# Nanobody swaps against Death on curing protein

The target was Death on curing protein from Eubacteriales, or possibly one domain of it. The site lay mostly on helices, with a few loop residues.

Target sequence: MITLTKDQIIMLHEAIYERYGGALGVLNEGMLDSALQAPFQTFGGEELYPETKDKIIRLAYGLIKNHSFRDGNKRIGALVLLTLLEINGYHVNASNEEFVDIIMGIAASEKDDEDLKKWVEKHIGS

Starting nanobody (VHH): QVQLVESGGGLVQPGGSLRLSCVDSRSMSGSILLNWYRQAPGKERELVAALLLTGFPAYADSVKGRFTISRDNAKNTVYLQMRDLKPEDTAVYYCNLLDIDVYQPRPWGQGTQVTVSS

Co-folded model of the target and the binder:
Amino acid sequence: MITLTKDQIIMLHEAIYERYGGALGVLNEGMLDSALQAPFQTFGGEELYPETKDKIIRLAYGLIKNHSFRDGNKRIGALVLLTLLEINGYHVNASNEEFVDIIMGIAASEKDDEDLKKWVEKHIGS
Amino acid sequence: QVQLVESGGGLVQPGGSLRLSCVDSRSMSGSILLNWYRQAPGKERELVAALLLTGFPAYADSVKGRFTISRDNAKNTVYLQMRDLKPEDTAVYYCNLLDIDVYQPRPWGQGTQVTVSS
Repeated sequence: MITLTKDQIIMLHEAIYERYGGALGVLNEGMLDSALQAPFQTFGGEELYPETKDKIIRLAYGLIKNHSFRDGNKRIGALVLLTLLEINGYHVNASNEEFVDIIMGIAASEKDDEDLKKWVEKHIGS
Repeated sequence: QVQLVESGGGLVQPGGSLRLSCVDSRSMSGSILLNWYRQAPGKERELVAALLLTGFPAYADSVKGRFTISRDNAKNTVYLQMRDLKPEDTAVYYCNLLDIDVYQPRPWGQGTQVTVSS
């Protein structure tokens, strides 16, 4: 899995701040670390998220929901999802509106990580 | 963001070098990810190299140490420097980018053919 480091995710968040404004900075570093580690959790020696795309989905979900940054948690989760899918060979074929709709649904707790997984599986590979 | 234009391909012998160019007629200031892909006959398109807005590169294992991705903002150009070319590098090469303001990649361009043969 080709991935982003914590520092690279923070730098991407800084670019979001520069473009869209809001409150800059990490609010809770422990929650950021939790989001970064969750994709690699094991149970009984077995990975909970064995496939690369499932790890990417779990990371993006955690970035949206964990409130790791003072602001821009939806955007950092969305951009990390797209970046990691593309660099791991999962070309996303969806309109901007379709993508915004799933991200907003997750942020509003109307949709969960299983919904994001189904969305990703529907829109990759074309 | 309409099209990126790939160039610099050609016929080269094994062990040779080529530098591919990808030109954007617009400013690249909003780009967060710049990619090179390739597609060999009968195979799926695969990522070759990526350059993050931070300047950090990523490479496919098959090209590490032989290929270098770089960017020249003054020329709105992304380069792929290929060294020690092998027959398995024969493919059409494409560039693409992800803008911070747009959540989907741009359409694929025409690409540039690289052929490694004796």

All structures and binding effects here were computed, not measured. Each round applied swaps to the reference, the best design up to that point. Numbering ran sequentially along each chain, without an antibody scheme, and residues belong to the binder unless marked as the target's.

## Round 1: L33I and D101L

The predicted consequence of L33I and D101L was greatly weakened binding. Leu33 in CDR1 had rested on target Thr83 and Ile87, while Asp101 in CDR3 had grazed target Arg19 and Tyr20. The variant could not be placed reliably, leaving the cause open.

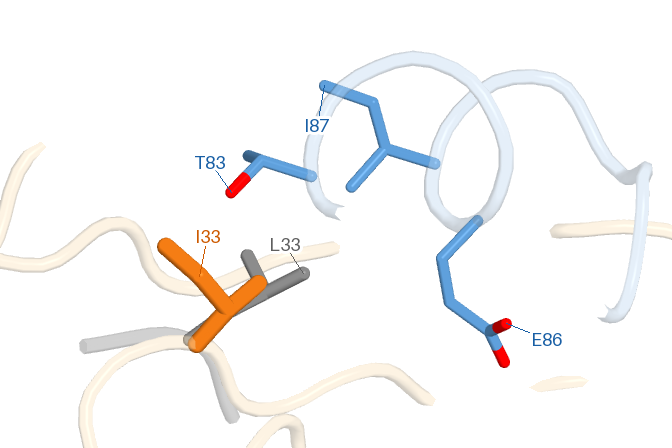
L33I beside target Thr83, Glu86 and Ile87, with the old side chain gray, the new one orange and target residues blue. Throughout, dashed lines are the polar contacts of just the one model drawn; the discussion ignores those that don't recur across predictions.

## Round 2: S29E and D101W

As a result of S29E and D101W, predicted affinity decreased. Position 29 in CDR1 made no lasting contact either way. Trp101 reached target Tyr20, but the pose shifted and contacts with target Leu4, Leu12 and Ala15 were lost, possibly outweighing that gain.

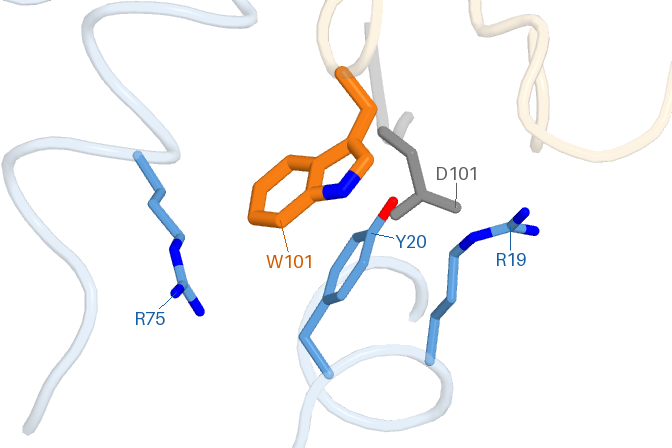
D101W with target Arg19, Tyr20 and Arg75.

## Round 3: L52T, L98D and Y103D

The computed effect of L52T, L98D and Y103D on binding was strongly unfavorable. Leu52 in CDR2 had met target Leu4; in CDR3, Leu98 had covered target Leu82, and Tyr103 target Asn96, Phe99 and Val100. No dependable pose emerged, perhaps because carboxylates are costly to bury against such nonpolar surface.

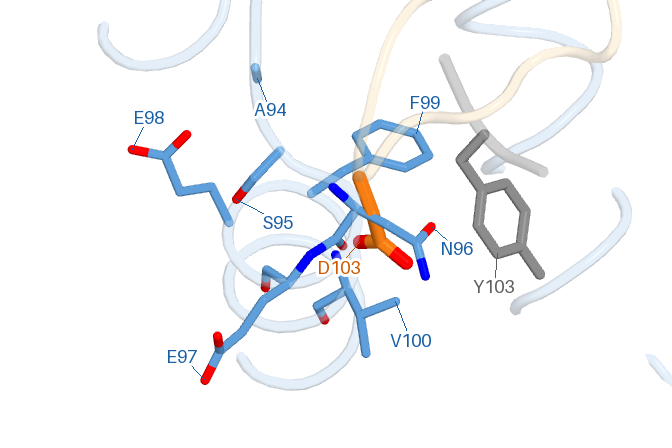
Y103D, overlaid on the reference pose, near target Asn96, Phe99 and Val100.

## Round 4: S29V, N35R and D101P

The modelled interaction of the S29V, N35R and D101P variant lost much strength against the reference. Ser29 had lacked steady contact, Asp101 had been marginal, and Asn35 in CDR1 had only brushed target Glu86 and Ile87. With the new pose uncertain, contacts offered no explanation.

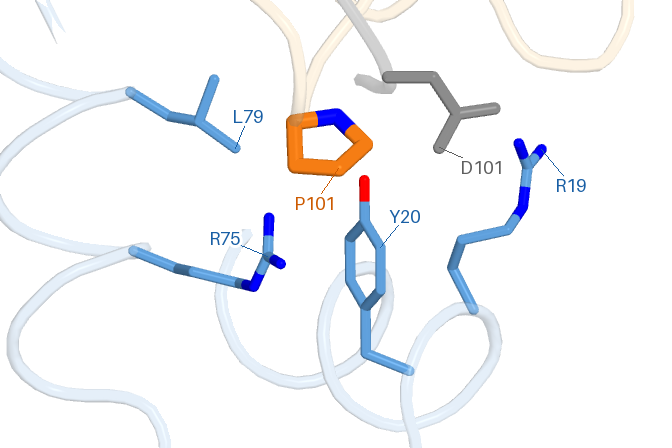
D101P, overlaid on the reference pose, near target Arg19, Tyr20, Arg75 and Leu79.

## Round 5: L52S and D101A

Carrying L52S and D101A, the modelled complex appeared far less stable than the reference. Both side chains shrank, and no convincing pose remained. Losing Leu52's contact with target Leu4 may have contributed, but neither swap was tested alone.

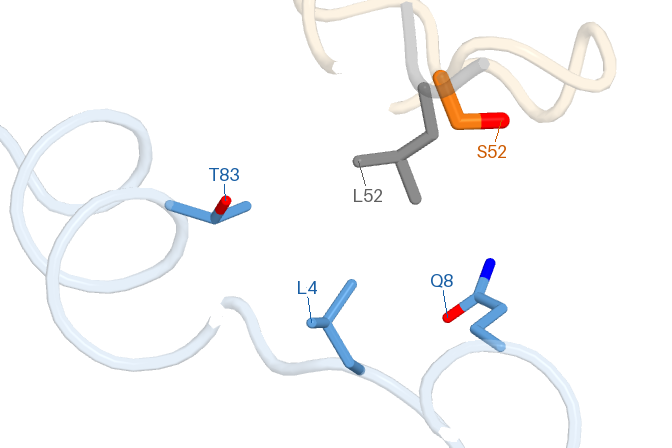
L52S, overlaid on the reference pose, near target Leu4, Gln8 and Thr83.

## Round 6: T54N, I100D and P105L

T54N, I100D and P105L roughly preserved predicted binding. Position 54 in CDR2 stayed against target Met11. Ile100 in CDR3 had spanned target Ala15, Ile16, Arg19 and Leu79, whereas Asp100 kept only the arginine, forming a salt bridge. Leu105 added packing on target Leu82, Ala94 and Phe99 and a backbone hydrogen bond to target Asn96. Gains and losses may have cancelled, and the swaps were not kept.

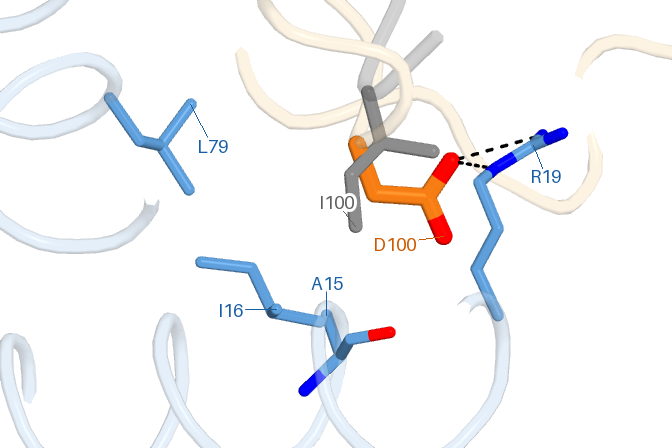
I100D with target Ala15, Ile16, Arg19 and Leu79.

## Round 7: L33D and T54V

With L33D and T54V, expected affinity fell. Asp33 hydrogen-bonded to target Thr83 but gave up target Ile87, and Val54 lost target Met11. The new polar bond apparently did not repay the lost hydrophobic packing.

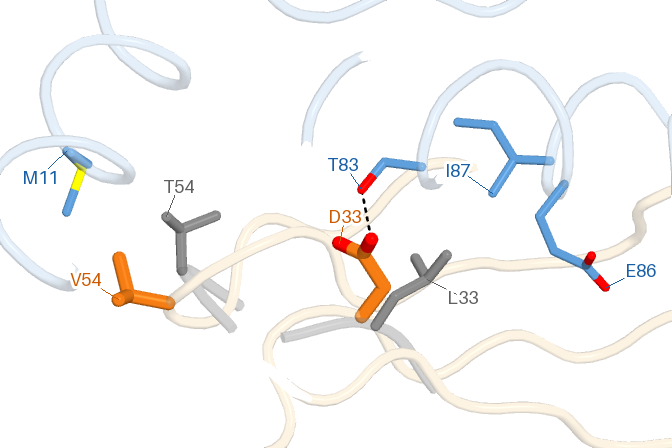
L33D and T54V with target Met11, Thr83, Glu86 and Ile87.

## Round 8: Y59F, L98V and I100A

Y59F, L98V and I100A had an unfavorable effect on predicted binding. Position 59 in CDR2 stayed out of steady contact. Val98 no longer reached target Leu82, and Ala100 retained only target Arg19, suggesting that the shorter side chains left the helical surface underfilled.

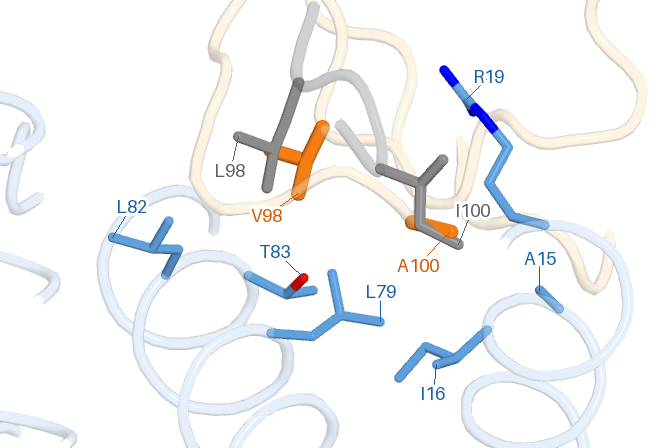
I100A and L98V with target Ala15, Ile16, Arg19, Leu79 and Leu82.

## Round 9: L33G and I100L

The computed interaction of the L33G and I100L variant was far weaker than the reference's. No trustworthy pose was found. Glycine removed the side chain that had covered target Thr83 and Ile87, while leucine changed the branching at 100; either could have been responsible.

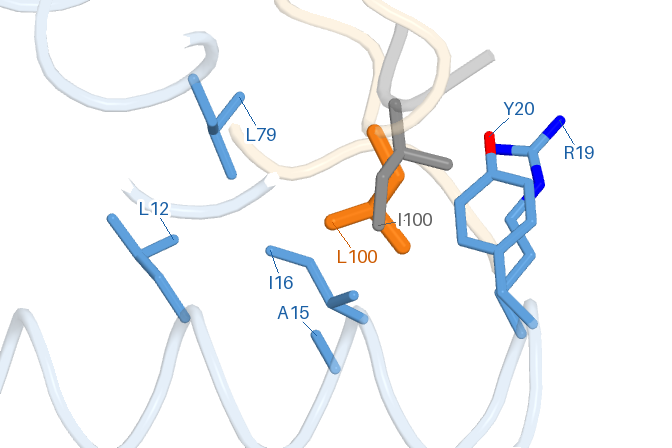
I100L with target Ala15, Ile16, Arg19 and Leu79.

## Round 10: Y59W, D101W and Y103F

Bearing Y59W, D101W and Y103F, the predicted complex looked less stable than the reference. Trp59 found no steady partner, Trp101 met target Tyr20, and Phe103 traded target Val100 for Ala78, Leu79 and Leu82. As in round 2, Ile100 lost target Ala15, hinting that Trp101 disturbed its neighbor.

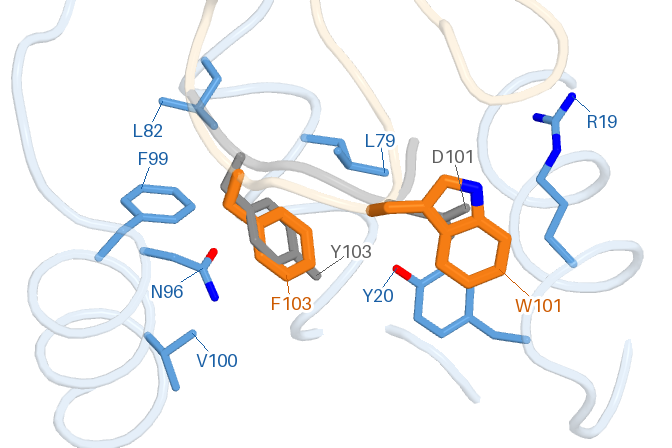
Y103F and D101W with target Tyr20, Leu79, Leu82, Asn96 and Phe99.

## Round 11: Y103W and P105Q

Y103W and P105Q left predicted binding about unchanged. The larger Trp103 spread to target Arg75, Ala78, Ile103 and Met104, and Gln105 reached target Leu82. Contacts lost elsewhere, with target Leu4, Leu12 and Arg19, may have offset this. The starting design remained the reference.

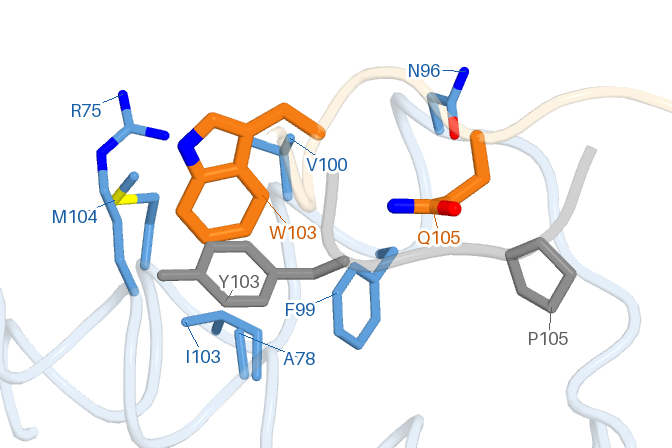
Y103W and P105Q, with the old binder overlaid on the new pose, near target Arg75, Asn96, Phe99 and Met104.

## Round 12: I32V and L52F

As a result of I32V and L52F, predicted affinity rose sharply. Val32 in CDR1 kept isoleucine's contacts with target Leu12 and Leu79. Phe52 held target Leu4 and extended to target Gln8 and Thr83, making its broad ring the likelier contributor, though the swaps were not separated. Both entered the reference.

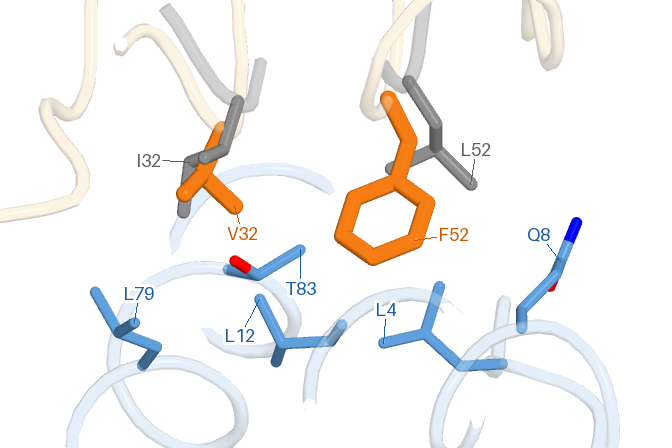
L52F and I32V with target Leu4, Gln8, Leu12, Leu79 and Thr83.

## Round 13: F52L and I100Y

The modelled effect of F52L and I100Y on binding was highly unfavorable. Leu52 only skimmed target Leu4 and Thr83. Tyr100 exchanged target Ile16 for Tyr20, and Asp101 lost its polar bonds to target Arg19 and Tyr20. Reduced packing at 52 and crowding at 100 were both plausible causes.

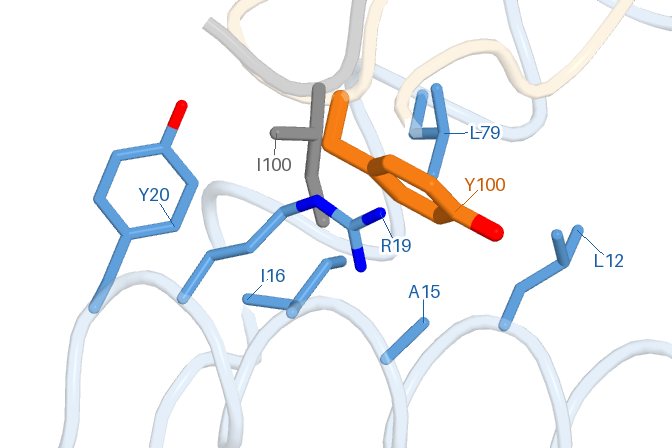
I100Y with target Ala15, Ile16, Arg19 and Tyr20.

## Round 14: F56T, A58H and Q104A

The predicted interaction of the F56T, A58H and Q104A variant gained strength over the reference. In CDR2, Thr56 largely gave up phenylalanine's packing on target Gln8 and Met11, but His58 reached target Ile2 and Ile87, which alanine had not. Ala104 shed a faint contact with target Asn96, and Arg106 gained a salt bridge to target Glu86. The additions presumably outweighed the losses, and all three swaps were kept.

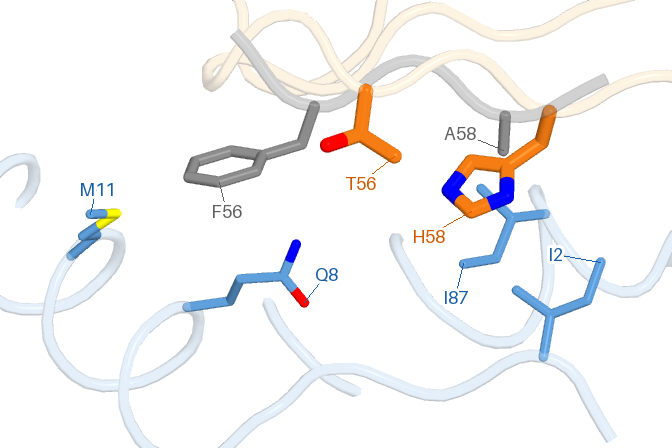
F56T and A58H with target Ile2, Gln8, Met11 and Ile87.

## Round 15: F52W and R106W

Carrying F52W and R106W, the computed complex appeared much less stable than the reference. Trp52 touched the same residues as Phe52, but Trp106 in CDR3 lost the salt bridge to target Glu86, and Asp99 lost its own to target Arg19. The missing charge pairs offered one explanation, although strain from the larger ring at 52 remained possible.

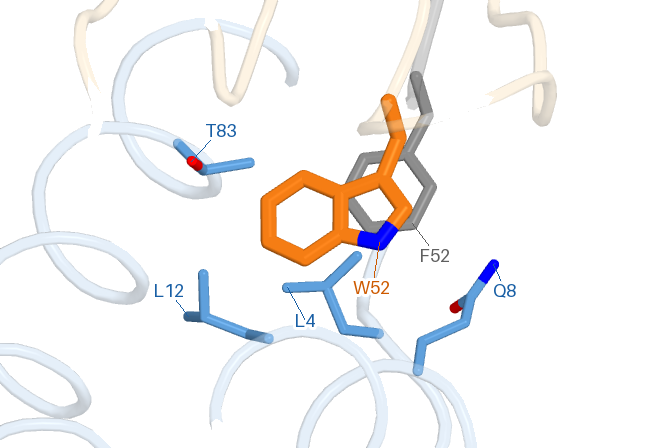
F52W with target Leu4, Gln8, Leu12 and Thr83.

## Round 16: T54D and I100V

The predicted consequence of T54D and I100V was strengthened binding. Asp54 stayed against target Met11 and added a hydrogen bond to target Gln8, a possible source of the gain. Val100 released target Leu79 but still covered target Ala15, Ile16 and Arg19. Both swaps were carried forward.

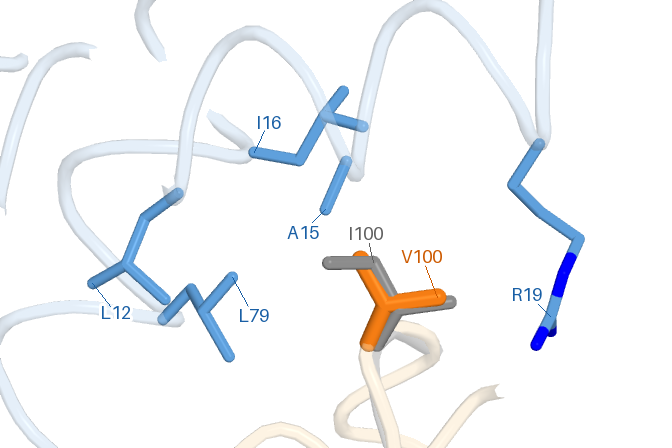
I100V with target Ala15, Ile16, Arg19 and Leu79.

## Round 17: D54H and V100H

After D54H and V100H, computed affinity dropped steeply. His54 lost the hydrogen bond to target Gln8, while His100 kept valine's partners. Leu33 and Asn35 both disengaged from target Glu86, suggesting that the bulkier rings unsettled the wider interface.

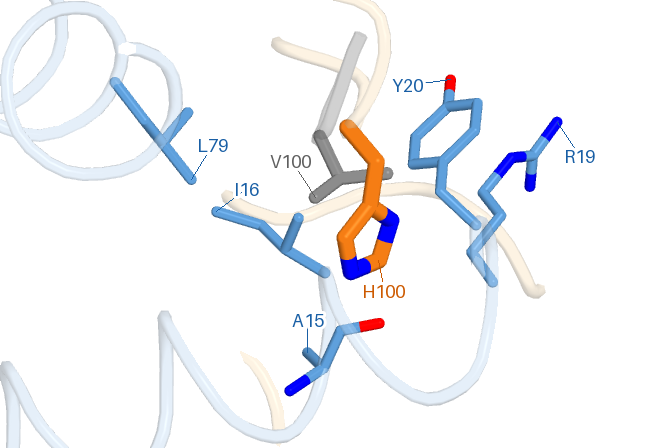
V100H with target Ala15, Ile16, Arg19 and Tyr20.

## Round 18: F52T and D99W

F52T and D99W had essentially no effect on predicted binding. Thr52 surrendered most of the ring's packing, and Trp99 lost the salt bridge to target Arg19. However, Asp101 took over that bridge, Leu53 reached target Leu12 and Asp54 settled against target Gln8, which may have compensated. The reference stood.

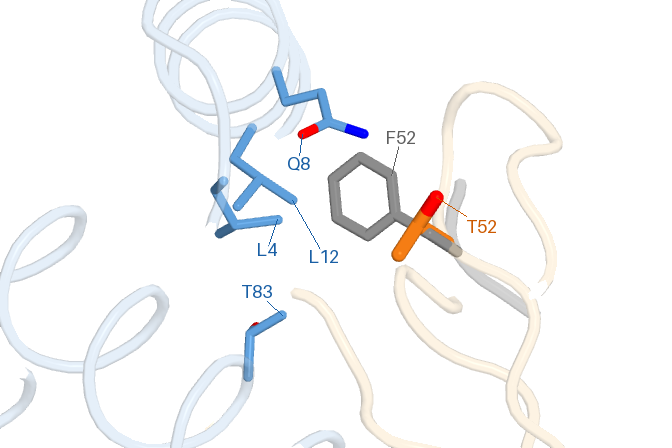
F52T with target Leu4, Gln8, Leu12 and Thr83.

## The design with I32V, L52F, T54D, F56T, A58H, I100V and Q104A

The best design came from round 16 and included the swaps of rounds 12 and 14. It was predicted to bind far better than the start, with a confidently modelled interface.

Final sequence: QVQLVESGGGLVQPGGSLRLSCVDSRSMSGSVLLNWYRQAPGKERELVAALFLDGTPHYADSVKGRFTISRDNAKNTVYLQMRDLKPEDTAVYYCNLLDVDVYAPRPWGQGTQVTVSS

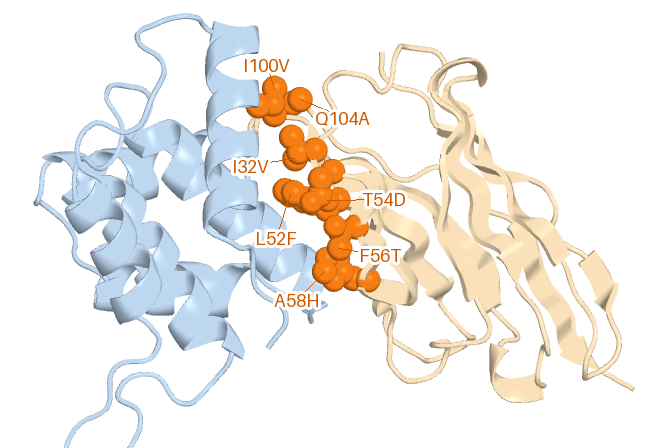
The final complex, with the target pale blue, the binder pale orange and side chains changed from the start as orange spheres.

## What the target wanted from a binder

The predictions favored hydrophobic cover across the helices: Val32 on target Leu12 and Leu79, Leu33 on target Thr83 and Ile87, Leu98 and Val102 on target Leu79 and Leu82, and an aromatic residue at 103 on target Phe99. The best design placed phenylalanine at 52 between target Leu4 and Thr83, although threonine was tolerated once alongside D99W. It also had compact, branched valine at 100 against target Ala15 and Ile16, and histidine at 58 reaching target Ile2.

Polar partners completed the favored interface. Asn35, framework Tyr37 and Arg106 engaged target Glu86, a CDR3 aspartate paired with target Arg19, and Asp54 bonded to target Gln8.

Because swaps always came in groups, warnings about single positions remained tentative. The predictions disfavored variants that shortened or charged Leu33 or Leu98, put rings at 100, or replaced Asp101 or Arg106. Extra packing in one place was no guarantee of improvement when established contacts slipped elsewhere.